# Reshaping an antibody interface with acyl carrier protein

The target was bacterial acyl carrier protein: MNNFQDVWTNIVNLIADVKDVAVDDLSAETMLRTLELDSLDYVEMMVTIKRNYGITLEAELFINNPDITLGELCQHICE

The starting antibody Fv, with heavy (H:) and light (L:) chains each numbered sequentially, was: VH: QITLKESGPTLVKPTQTLTLTCTFSGFSLSTKFLKESWIRQPPGKALEWLALIYSGGKTNNNPSLKSRLTVTKDTSKNQVVLTMTNMDPVDTATYYCARSKNLTYLDYWGQGTLVTVSS VL: DIQMTQSPSSLSTSVGDRVTITCRASQGDNKMVAWYQQKPGKAPKLLIYEAKTLYSGVASRFSGSGSGTDFTFTISSLQPEDVATYFCQQFNNNRATFGQGTKLEIK

Structure prediction before any mutation:
Amino acid sequence: MNNFQDVWTNIVNLIADVKDVAVDDLSAETMLRTLELDSLDYVEMMVTIKRNYGITLEAELFINNPDITLGELCQHICE
Amino acid sequence: QITLKESGPTLVKPTQTLTLTCTFSGFSLSTKFLKESWIRQPPGKALEWLALIYSGGKTNNNPSLKSRLTVTKDTSKNQVVLTMTNMDPVDTATYYCARSKNLTYLDYWGQGTLVTVSS
Amino acid sequence: DIQMTQSPSSLSTSVGDRVTITCRASQGDNKMVAWYQQKPGKAPKLLIYEAKTLYSGVASRFSGSGSGTDFTFTISSLQPEDVATYFCQQFNNNRATFGQGTKLEIK
């Protein structure tokens, strides 16, 4: 089972790098869609998660959960 | 209004198996990403986390108690059940169920039920 | 081995005083710390999550700070209804770990 804190740190650092936002401004309640990631950002995130955690993030996750938060995404990666 | 309520026996004998039920109102246990936890507190002592069950039914138990604990979910009854085997007087505690939205905190708690383990 | 070491274990002070309680995490690298208030015979009540975010409906005299391994909980001006035991909690390694508590009393 993947460690939540490791996943959280990896994801918020990736988002901070691609969107020029401070890590401290990101919350587990931040909705992913409010970060306005483009298609390249999503691909980079999905590739990084697959490489580091062996989890394939499928489009159905986001389609079925359009308001998914950062905390919920990290929880999904740990399940 | 979201409420959680623990139910089950208040007195068990050593070696018996404890079964506690948490009944949830105001939301569905099939809601994705929500998780439910069992926590206990011996009289005058710290809270001890026992187990967590994810929305999909996968569980994560406190490793010091892992072989004694079983947590199951019945979404049709909106209930989570804790089973704890081989009870001992040191297991005397108030048992709580609680809900978490994001794994990071427990926002709704039941009122708790005191379980006394004695001969 | 995740442990939350909380200090002091008890505190007796006066109405209107500033109260400070600290927690140190044995493993910490984020802000996923919560603070709870527990009155006798009652379940814990969430006050603060993510180290410093005030939970909905909680009085503004409560605050939190810290990151990494060192976290602080503050009551800016103690009120009579704040007599309780206070607990910190970290979520780490897919487990919730609680501090041993600080019993707060009024002189």
């Amino acid at each position: 089972m993947n460690n939540f804190q490791d996943v959280w740190t990896n994801i918020v650092n990736l988002i901070a790098d691609v969107k020029d936002v401070a890590v401290d401004d990101l919350s587990a309640e931040t909705m992913l869609r409010t970060l306005e990631l483009d298609s390249l950002d999503y691909v980079e995130m999905m590739v990084t998660i697959k490489r580091n955690y062996g989890i394939t993030l499928e489009a159905e996750l986001f389609i079925n959960n359009p308001d998914i938060t950062l905390g919920e995404l990290c929880q999904h990666i740990c399940e | 209004q979201i409420t959680l309520k623990e139910s089950g026996p208040t007195l068990v004998k050593p070696t018996q198996t404890l079964t506690l039920t948490c009944t949830f109102s105001g939301f569905s246990l099939s809601t994705k990403f929500l998780k439910e936890s069992w926590i206990r507190q011996p009289p005058g002592k710290a809270l001890e986390w026992l187990a967590l069950i994810y929305s999909g039914g996968k569980t994560n138990n406190n490793p010091s108690l892992k072989s004694r604990l079983t947590v199951t979910k019945d979404t049709s009854k909106n209930q989570v059940v804790l089973t704890m085997t081989n009870m001992d007087p040191v297991d005397t505690a108030t048992y709580y169920c609680a809900r978490s939205k994001n794994l990071t905190y427990l926002d709704y708690w039941g009122q708790g039920t005191l379980v006394t383990v004695s001969s | 081995d995740i442990q939350m070491t909380q200090s002091p274990s008890s505190l007796s002070t006066s109405v209107g005083d500033r109260v400070t309680i600290t927690c140190r995490a044995s493993q910490g690298d984020n802000k996923m710390v919560a603070w709870y208030q527990q009155k006798p015979g009652k379940a814990p009540k969430l006050l603060i999550y993510e180290a410093k975010t005030l939970y909905s409906g909680v009085a503004s005299r409560f605050s939190g700070s810290g990151s990494g391994t060192d976290f602080t909980f503050t009551i800016s001006s103690l009120q009579p209804e704040d007599v309780a035991t206070y607990f910190c909690q970290q979520f780490n390694n897919n487990r919730a770990t609680f501090g041993q508590g600080t019993k707060l009393e009024i002189k």

All structures and binding outcomes here were computed, so experiments might show something different.

## The light-chain loops

The first variant changed L:asparagine 94 to isoleucine. This CDR-L3 asparagine had hydrogen-bonded to the backbone of target Asn2 and Phe4. There was reason to expect weaker binding, so the starting design remained the template, the best design so far. Isoleucine could not be placed reliably, perhaps because its side chain cannot form those bonds.

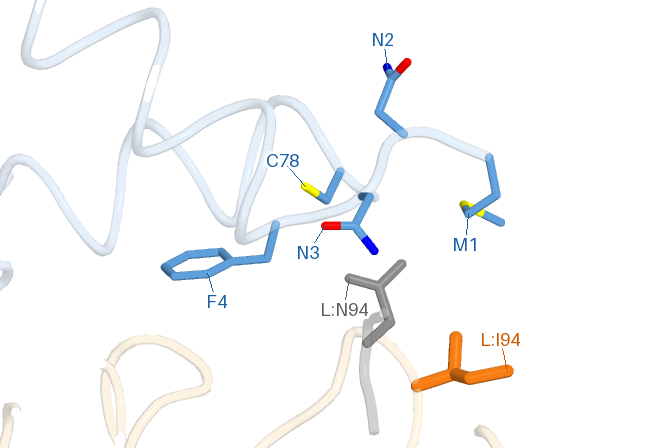
L:asparagine 94 to isoleucine, with the old side chain gray, the new one orange, and target residues, including Asn2 and Phe4, blue. Only one of the repeated predictions is pictured each time, with dashes for its possible hydrogen bonds; the text counts only contacts that most of the models share.

The next variant combined L:methionine 32 to threonine with L:asparagine 93 to tyrosine. The methionine had rested against target Trp8, while the asparagine had hydrogen-bonded to target Asn3 and, through its own backbone, Gln5. The pair was predicted to weaken binding greatly and was dropped. No dependable structure emerged. Lost hydrophobic contact or crowding by tyrosine could have been responsible.

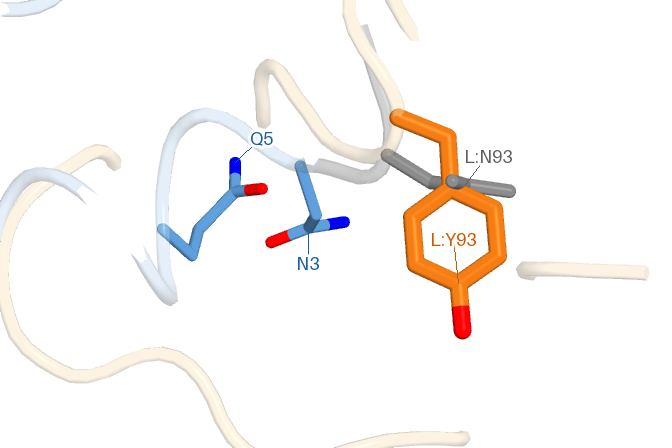
L:asparagine 93 to tyrosine, with target Asn3 and Gln5.

## The heavy chain and the target's C-terminal region

In CDR-H3, H:asparagine 102 to leucine replaced a residue that lay against target Ala28. The computed outcome was essentially flat, and the template stood. Leucine touched target Ala28 and Gly71, and L:Asp29 gained a hydrogen bond to target Gln5, but these extra contacts brought no evident benefit.

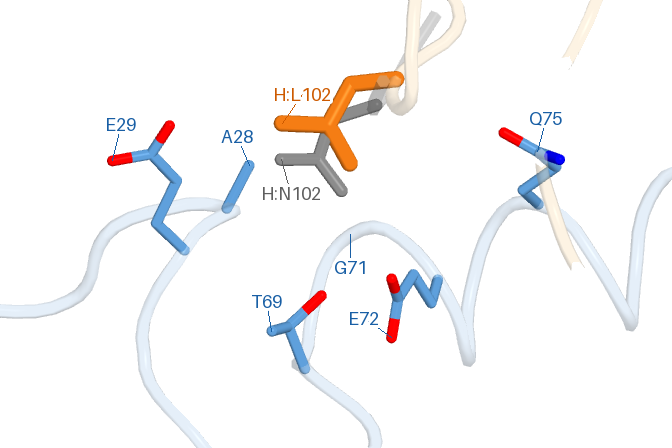
H:asparagine 102 to leucine, with target Ala28, Gly71 and Glu72.

H:phenylalanine 33 to lysine came with L:asparagine 93 to serine. The CDR-H1 phenylalanine had covered target Asn65, Ile68 and Glu72, its backbone bonding to Gln75, while the asparagine had engaged target Asn3 and Gln5. With these mutations, the modelled interaction was severely undermined, and neither was kept. The binding geometry was uncertain. Trading a flat ring for a flexible, charged chain was a plausible cause, though serine could have contributed.

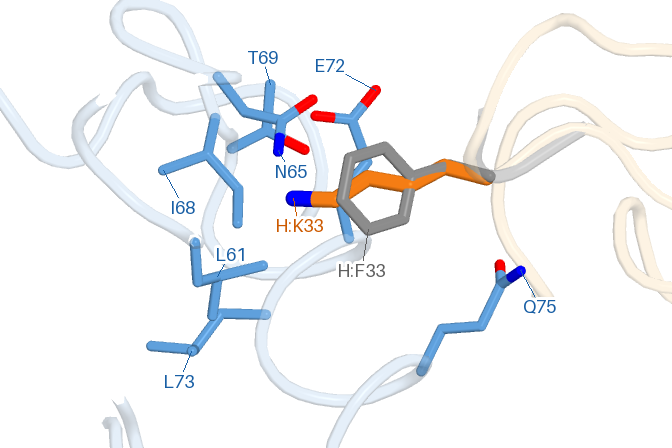
H:phenylalanine 33 to lysine, overlaid on the template's pose, with target Asn65, Ile68 and Glu72.

H:phenylalanine 33 to histidine altered the residue over that same patch, this time alone. The variant was predicted to be a badly compromised binder and was discarded. Its contacts could not be assigned, but the result suggested that a smaller, more polar ring could not replace phenylalanine's hydrophobic surface.

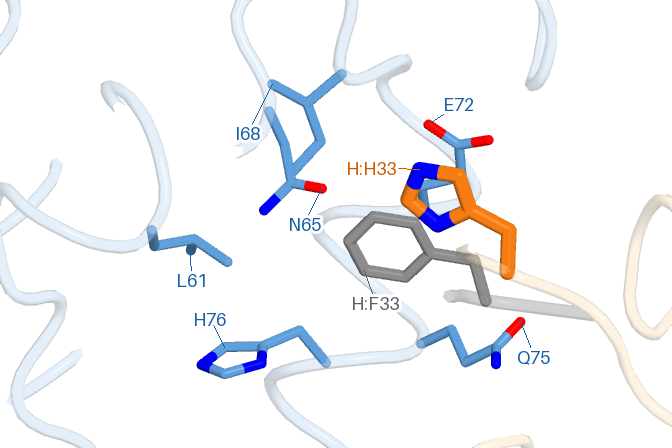
H:phenylalanine 33 to histidine, overlaid on the template's pose, with target Asn65, Ile68 and Glu72.

In CDR-H2, H:lysine 58 to arginine exchanged a side chain that touched target Met1 and Glu79. Binding was expected to be neither stronger nor weaker, so lysine stayed. Arginine kept both contacts and added a hydrogen bond to the backbone of target Glu79. The two long, positive side chains probably did much the same job.

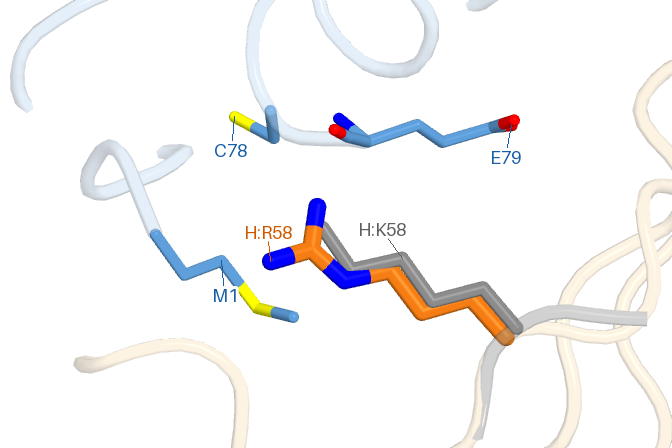
H:lysine 58 to arginine, with target Met1, Cys78 and Glu79.

## Around target Phe4 and Trp8

H:leucine 103 to arginine changed a CDR-H3 residue nestled against target Phe4 and Gln75. The screen predicted much weaker binding, and leucine was retained. No trustworthy pose was found, possibly because burying a large charged group beside target Phe4 was too costly.

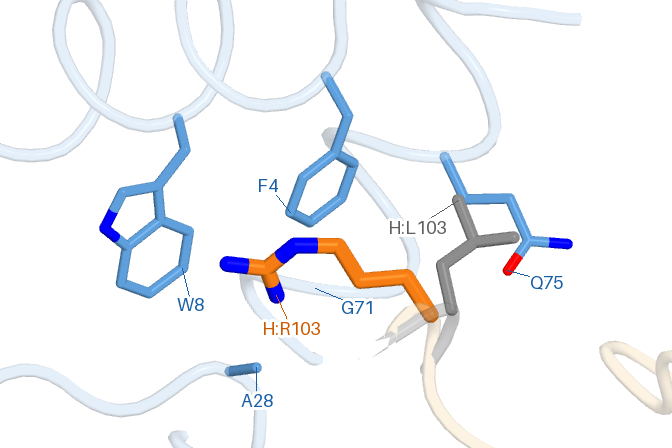
H:leucine 103 to arginine, overlaid on the template's pose, with target Phe4, Trp8 and Gln75.

L:methionine 32 to phenylalanine revisited the CDR-L1 contact with target Trp8. Against the template, the computed outcome was positive for binding, and this variant became the new template. Phenylalanine still touched target Trp8 and also reached Phe4 and Gln5. Its broad, rigid ring likely fitted this aromatic patch better than flexible methionine had.

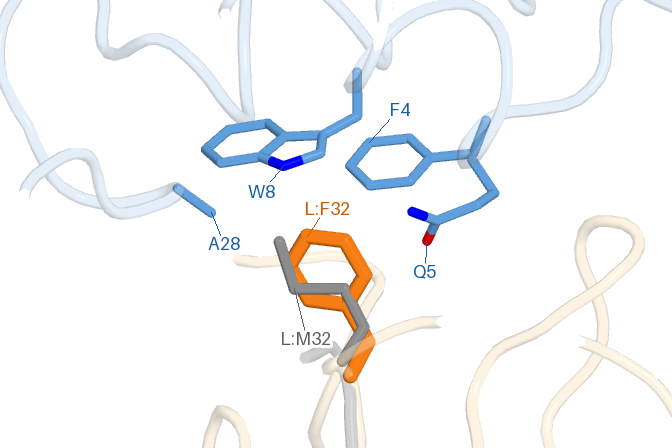
L:methionine 32 to phenylalanine, with target Phe4, Gln5 and Trp8.

## CDR-H2 and the polar contacts

H:glycine 56 to serine added a side chain where there had been no lasting target contact. The modelled interaction was reinforced, and the mutation joined the template. Serine hydrogen-bonded to target Glu79, and H:Asn60 came against target Met1. A small hydroxyl donor seemed well suited to the nearby carboxylate.

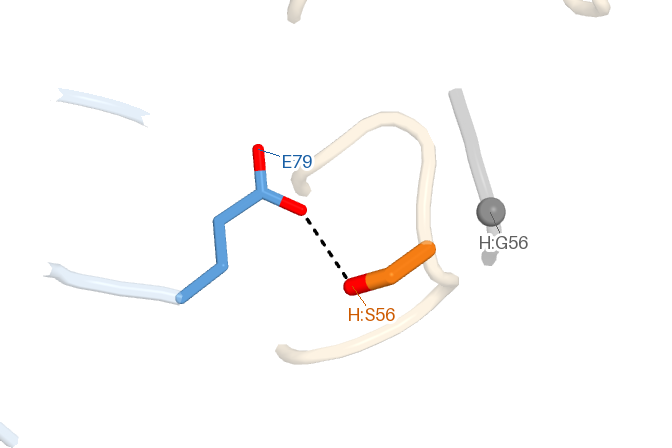
H:glycine 56 to serine, with target Glu79.

H:phenylalanine 33 to arginine was paired with H:tyrosine 54 to tryptophan. The phenylalanine had contacted target Asn65, Ile68, Glu72 and Gln75, and the tyrosine target Met1, Gln75 and Glu79. The variant behaved in the model as a far poorer binder and was set aside. Its pose was unresolved. The loss resembled the earlier replacements of H:Phe33, although tryptophan's share remained unknown.

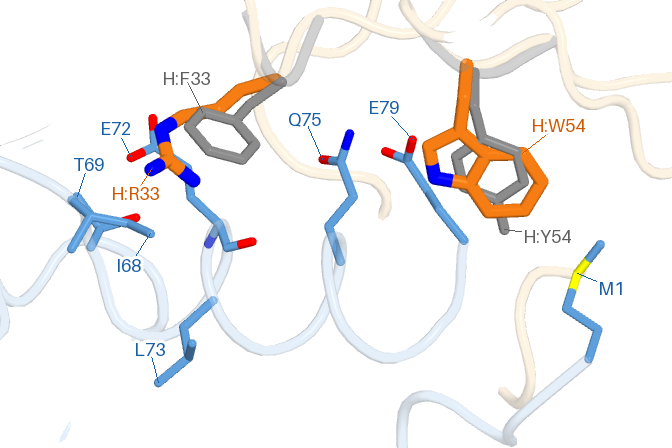
H:phenylalanine 33 to arginine and H:tyrosine 54 to tryptophan, overlaid on the template's pose, with target Ile68, Gln75 and Glu79.

Another variant joined H:lysine 58 to aspartate with L:asparagine 94 to histidine. Both old residues had touched target Met1. The lysine had also engaged target Glu79, and the asparagine the backbone of target Asn2 and Phe4. There was reason to expect about equal binding, so the template was unchanged. Aspartate made no stable contact, and H:Ser56, H:Asn60 and L:Asn93 each lost an interaction. Histidine, however, kept the bond to target Asn2 and lay against Met1 and Cys78, which may have offset those losses.

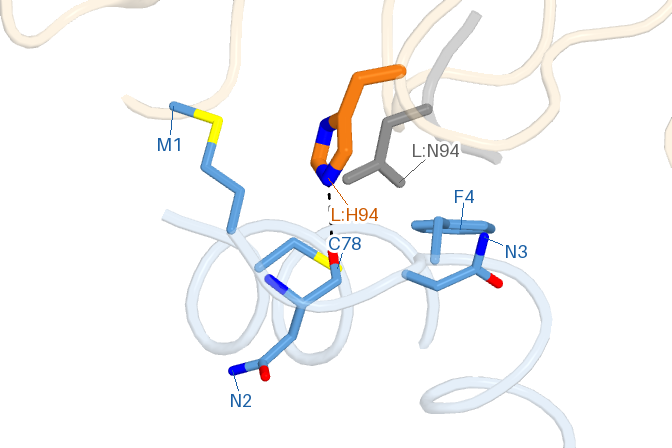
L:asparagine 94 to histidine, with target Met1, Asn2 and Cys78.

H:threonine 59 to tryptophan accompanied L:glutamate 50 to methionine. The threonine had only grazed target Met1, whereas the CDR-L2 glutamate had hydrogen-bonded to target Ser27 and the backbone of Ala28. The pair was predicted to weaken binding sharply and was rejected. Tryptophan found no steady partner, and methionine touched target Trp8, Ser27 and Ala28 without hydrogen bonding. L:Lys31 and L:Tyr49 lost their bonds to target Leu26 and Glu29, and H:Lys58 left target Met1. Disruption of the polar network was a likely cause, but neither mutation was tested alone.

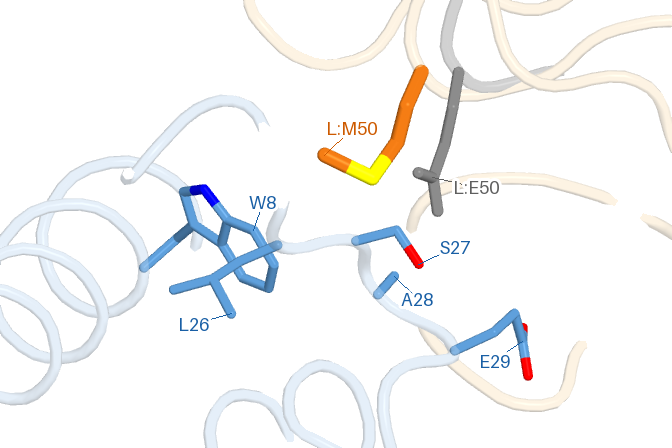
L:glutamate 50 to methionine, with target Trp8, Ser27 and Ala28.

H:lysine 58 to asparagine again replaced the residue spanning target Met1 and Glu79. The computed outcome was strongly negative, and lysine remained. Asparagine made no consistent contact, and L:Phe91 and L:Asn92 lost their hold on target Gln5, while H:Phe33 reached target Leu61. These distant changes suggested a shifted pose. Local contacts did not explain the large loss, since the aspartate variant had also given them up.

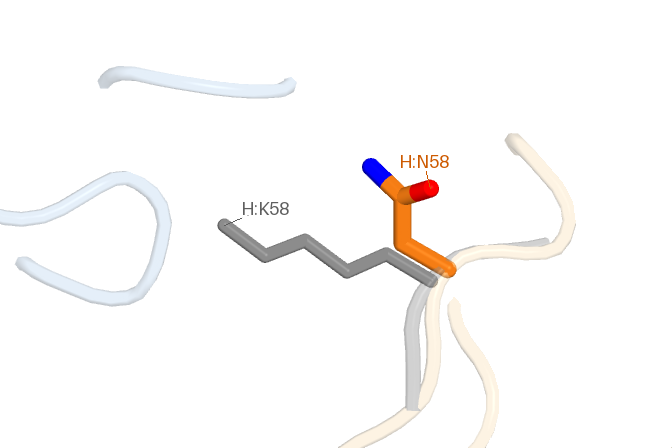
H:lysine 58 to asparagine, with the template overlaid on the variant's pose and no target residue drawn.

## Beside target Gln75 and Asn3

H:lysine 35 to threonine was combined with L:asparagine 93 to aspartate. The lysine had touched and hydrogen-bonded to target Gln75, and the asparagine had bonded to target Asn3. The predicted interaction was reinforced, and both mutations entered the template. Threonine only brushed target Gln75, as aspartate did Asn3 and Gln5, and H:Asn60, L:Phe91 and L:Asn92 lost some packing. However, the backbones of H:Asn102 and H:Leu103 now bonded to target Gln75, and H:Asn102 reached target Glu72. Removing the long lysine may have freed that glutamine to engage CDR-H3.

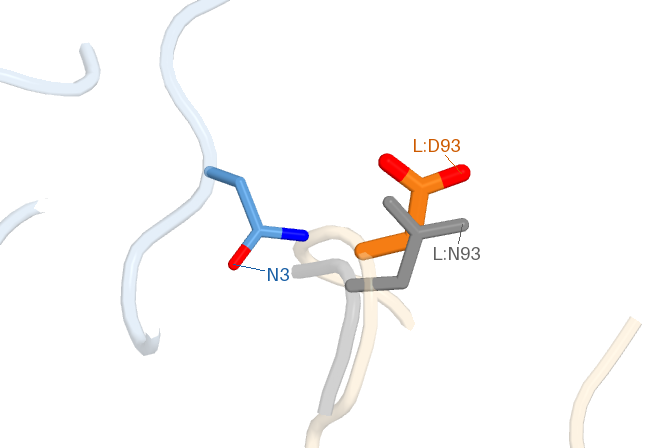
L:asparagine 93 to aspartate, with target Asn3.

L:aspartate 93 to asparagine reverted the residue that skimmed target Asn3 and Gln5. The variant was modelled as roughly equivalent to the template, so aspartate stayed. Asparagine made only faint contact with target Asn3. This equivalence pointed to H:Thr35 as the source of the preceding gain.

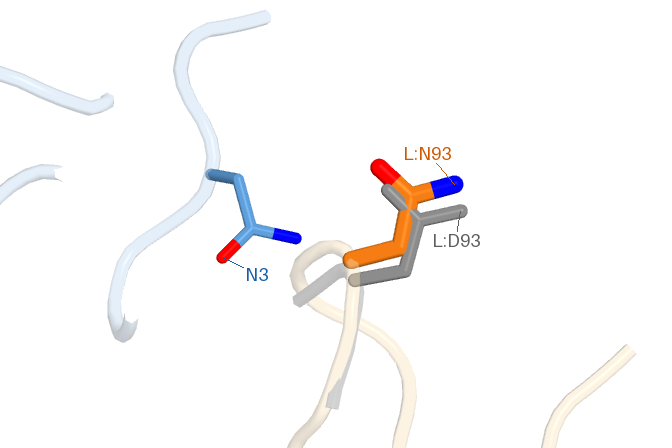
L:aspartate 93 to asparagine, with target Asn3.

## The whole interface

The best design carried L:Phe32, H:Ser56, H:Thr35 and L:Asp93, and was predicted to bind far better than the start. Its sequence was: VH: QITLKESGPTLVKPTQTLTLTCTFSGFSLSTKFLTESWIRQPPGKALEWLALIYSSGKTNNNPSLKSRLTVTKDTSKNQVVLTMTNMDPVDTATYYCARSKNLTYLDYWGQGTLVTVSS VL: DIQMTQSPSSLSTSVGDRVTITCRASQGDNKFVAWYQQKPGKAPKLLIYEAKTLYSGVASRFSGSGSGTDFTFTISSLQPEDVATYFCQQFNDNRATFGQGTKLEIK

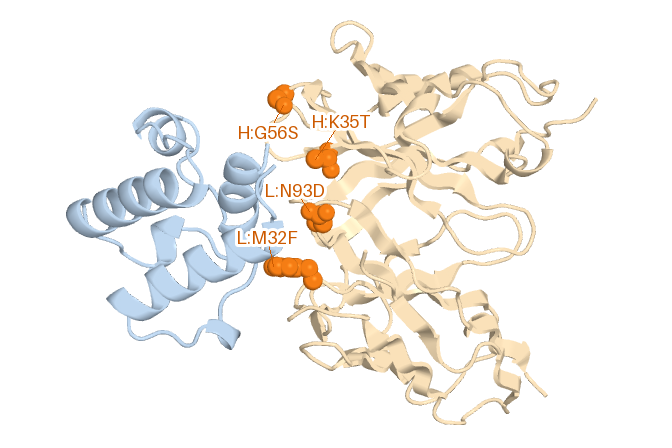
The whole complex, with the target pale blue, the binder pale orange and side chains that differ from the start as orange spheres.

The predictions favored hydrophobic anchors: phenylalanine at L:32 against target Phe4 and Trp8, leucine at H:103 against target Phe4 and Gln75, and phenylalanine at H:33 over target Ile68. Around these, they favored hydrogen-bonding side chains, with serine at H:56 for target Glu79, asparagine or possibly histidine at L:94 for the target's N-terminal backbone, and probably glutamate at L:50 for target Ser27. A short threonine at H:35 appeared to leave target Gln75 available to the CDR-H3 backbone.

The predictions argued against charged or polar replacements at H:33, arginine at H:103, isoleucine at L:94 and asparagine at H:58, where lysine or arginine was the safer choice.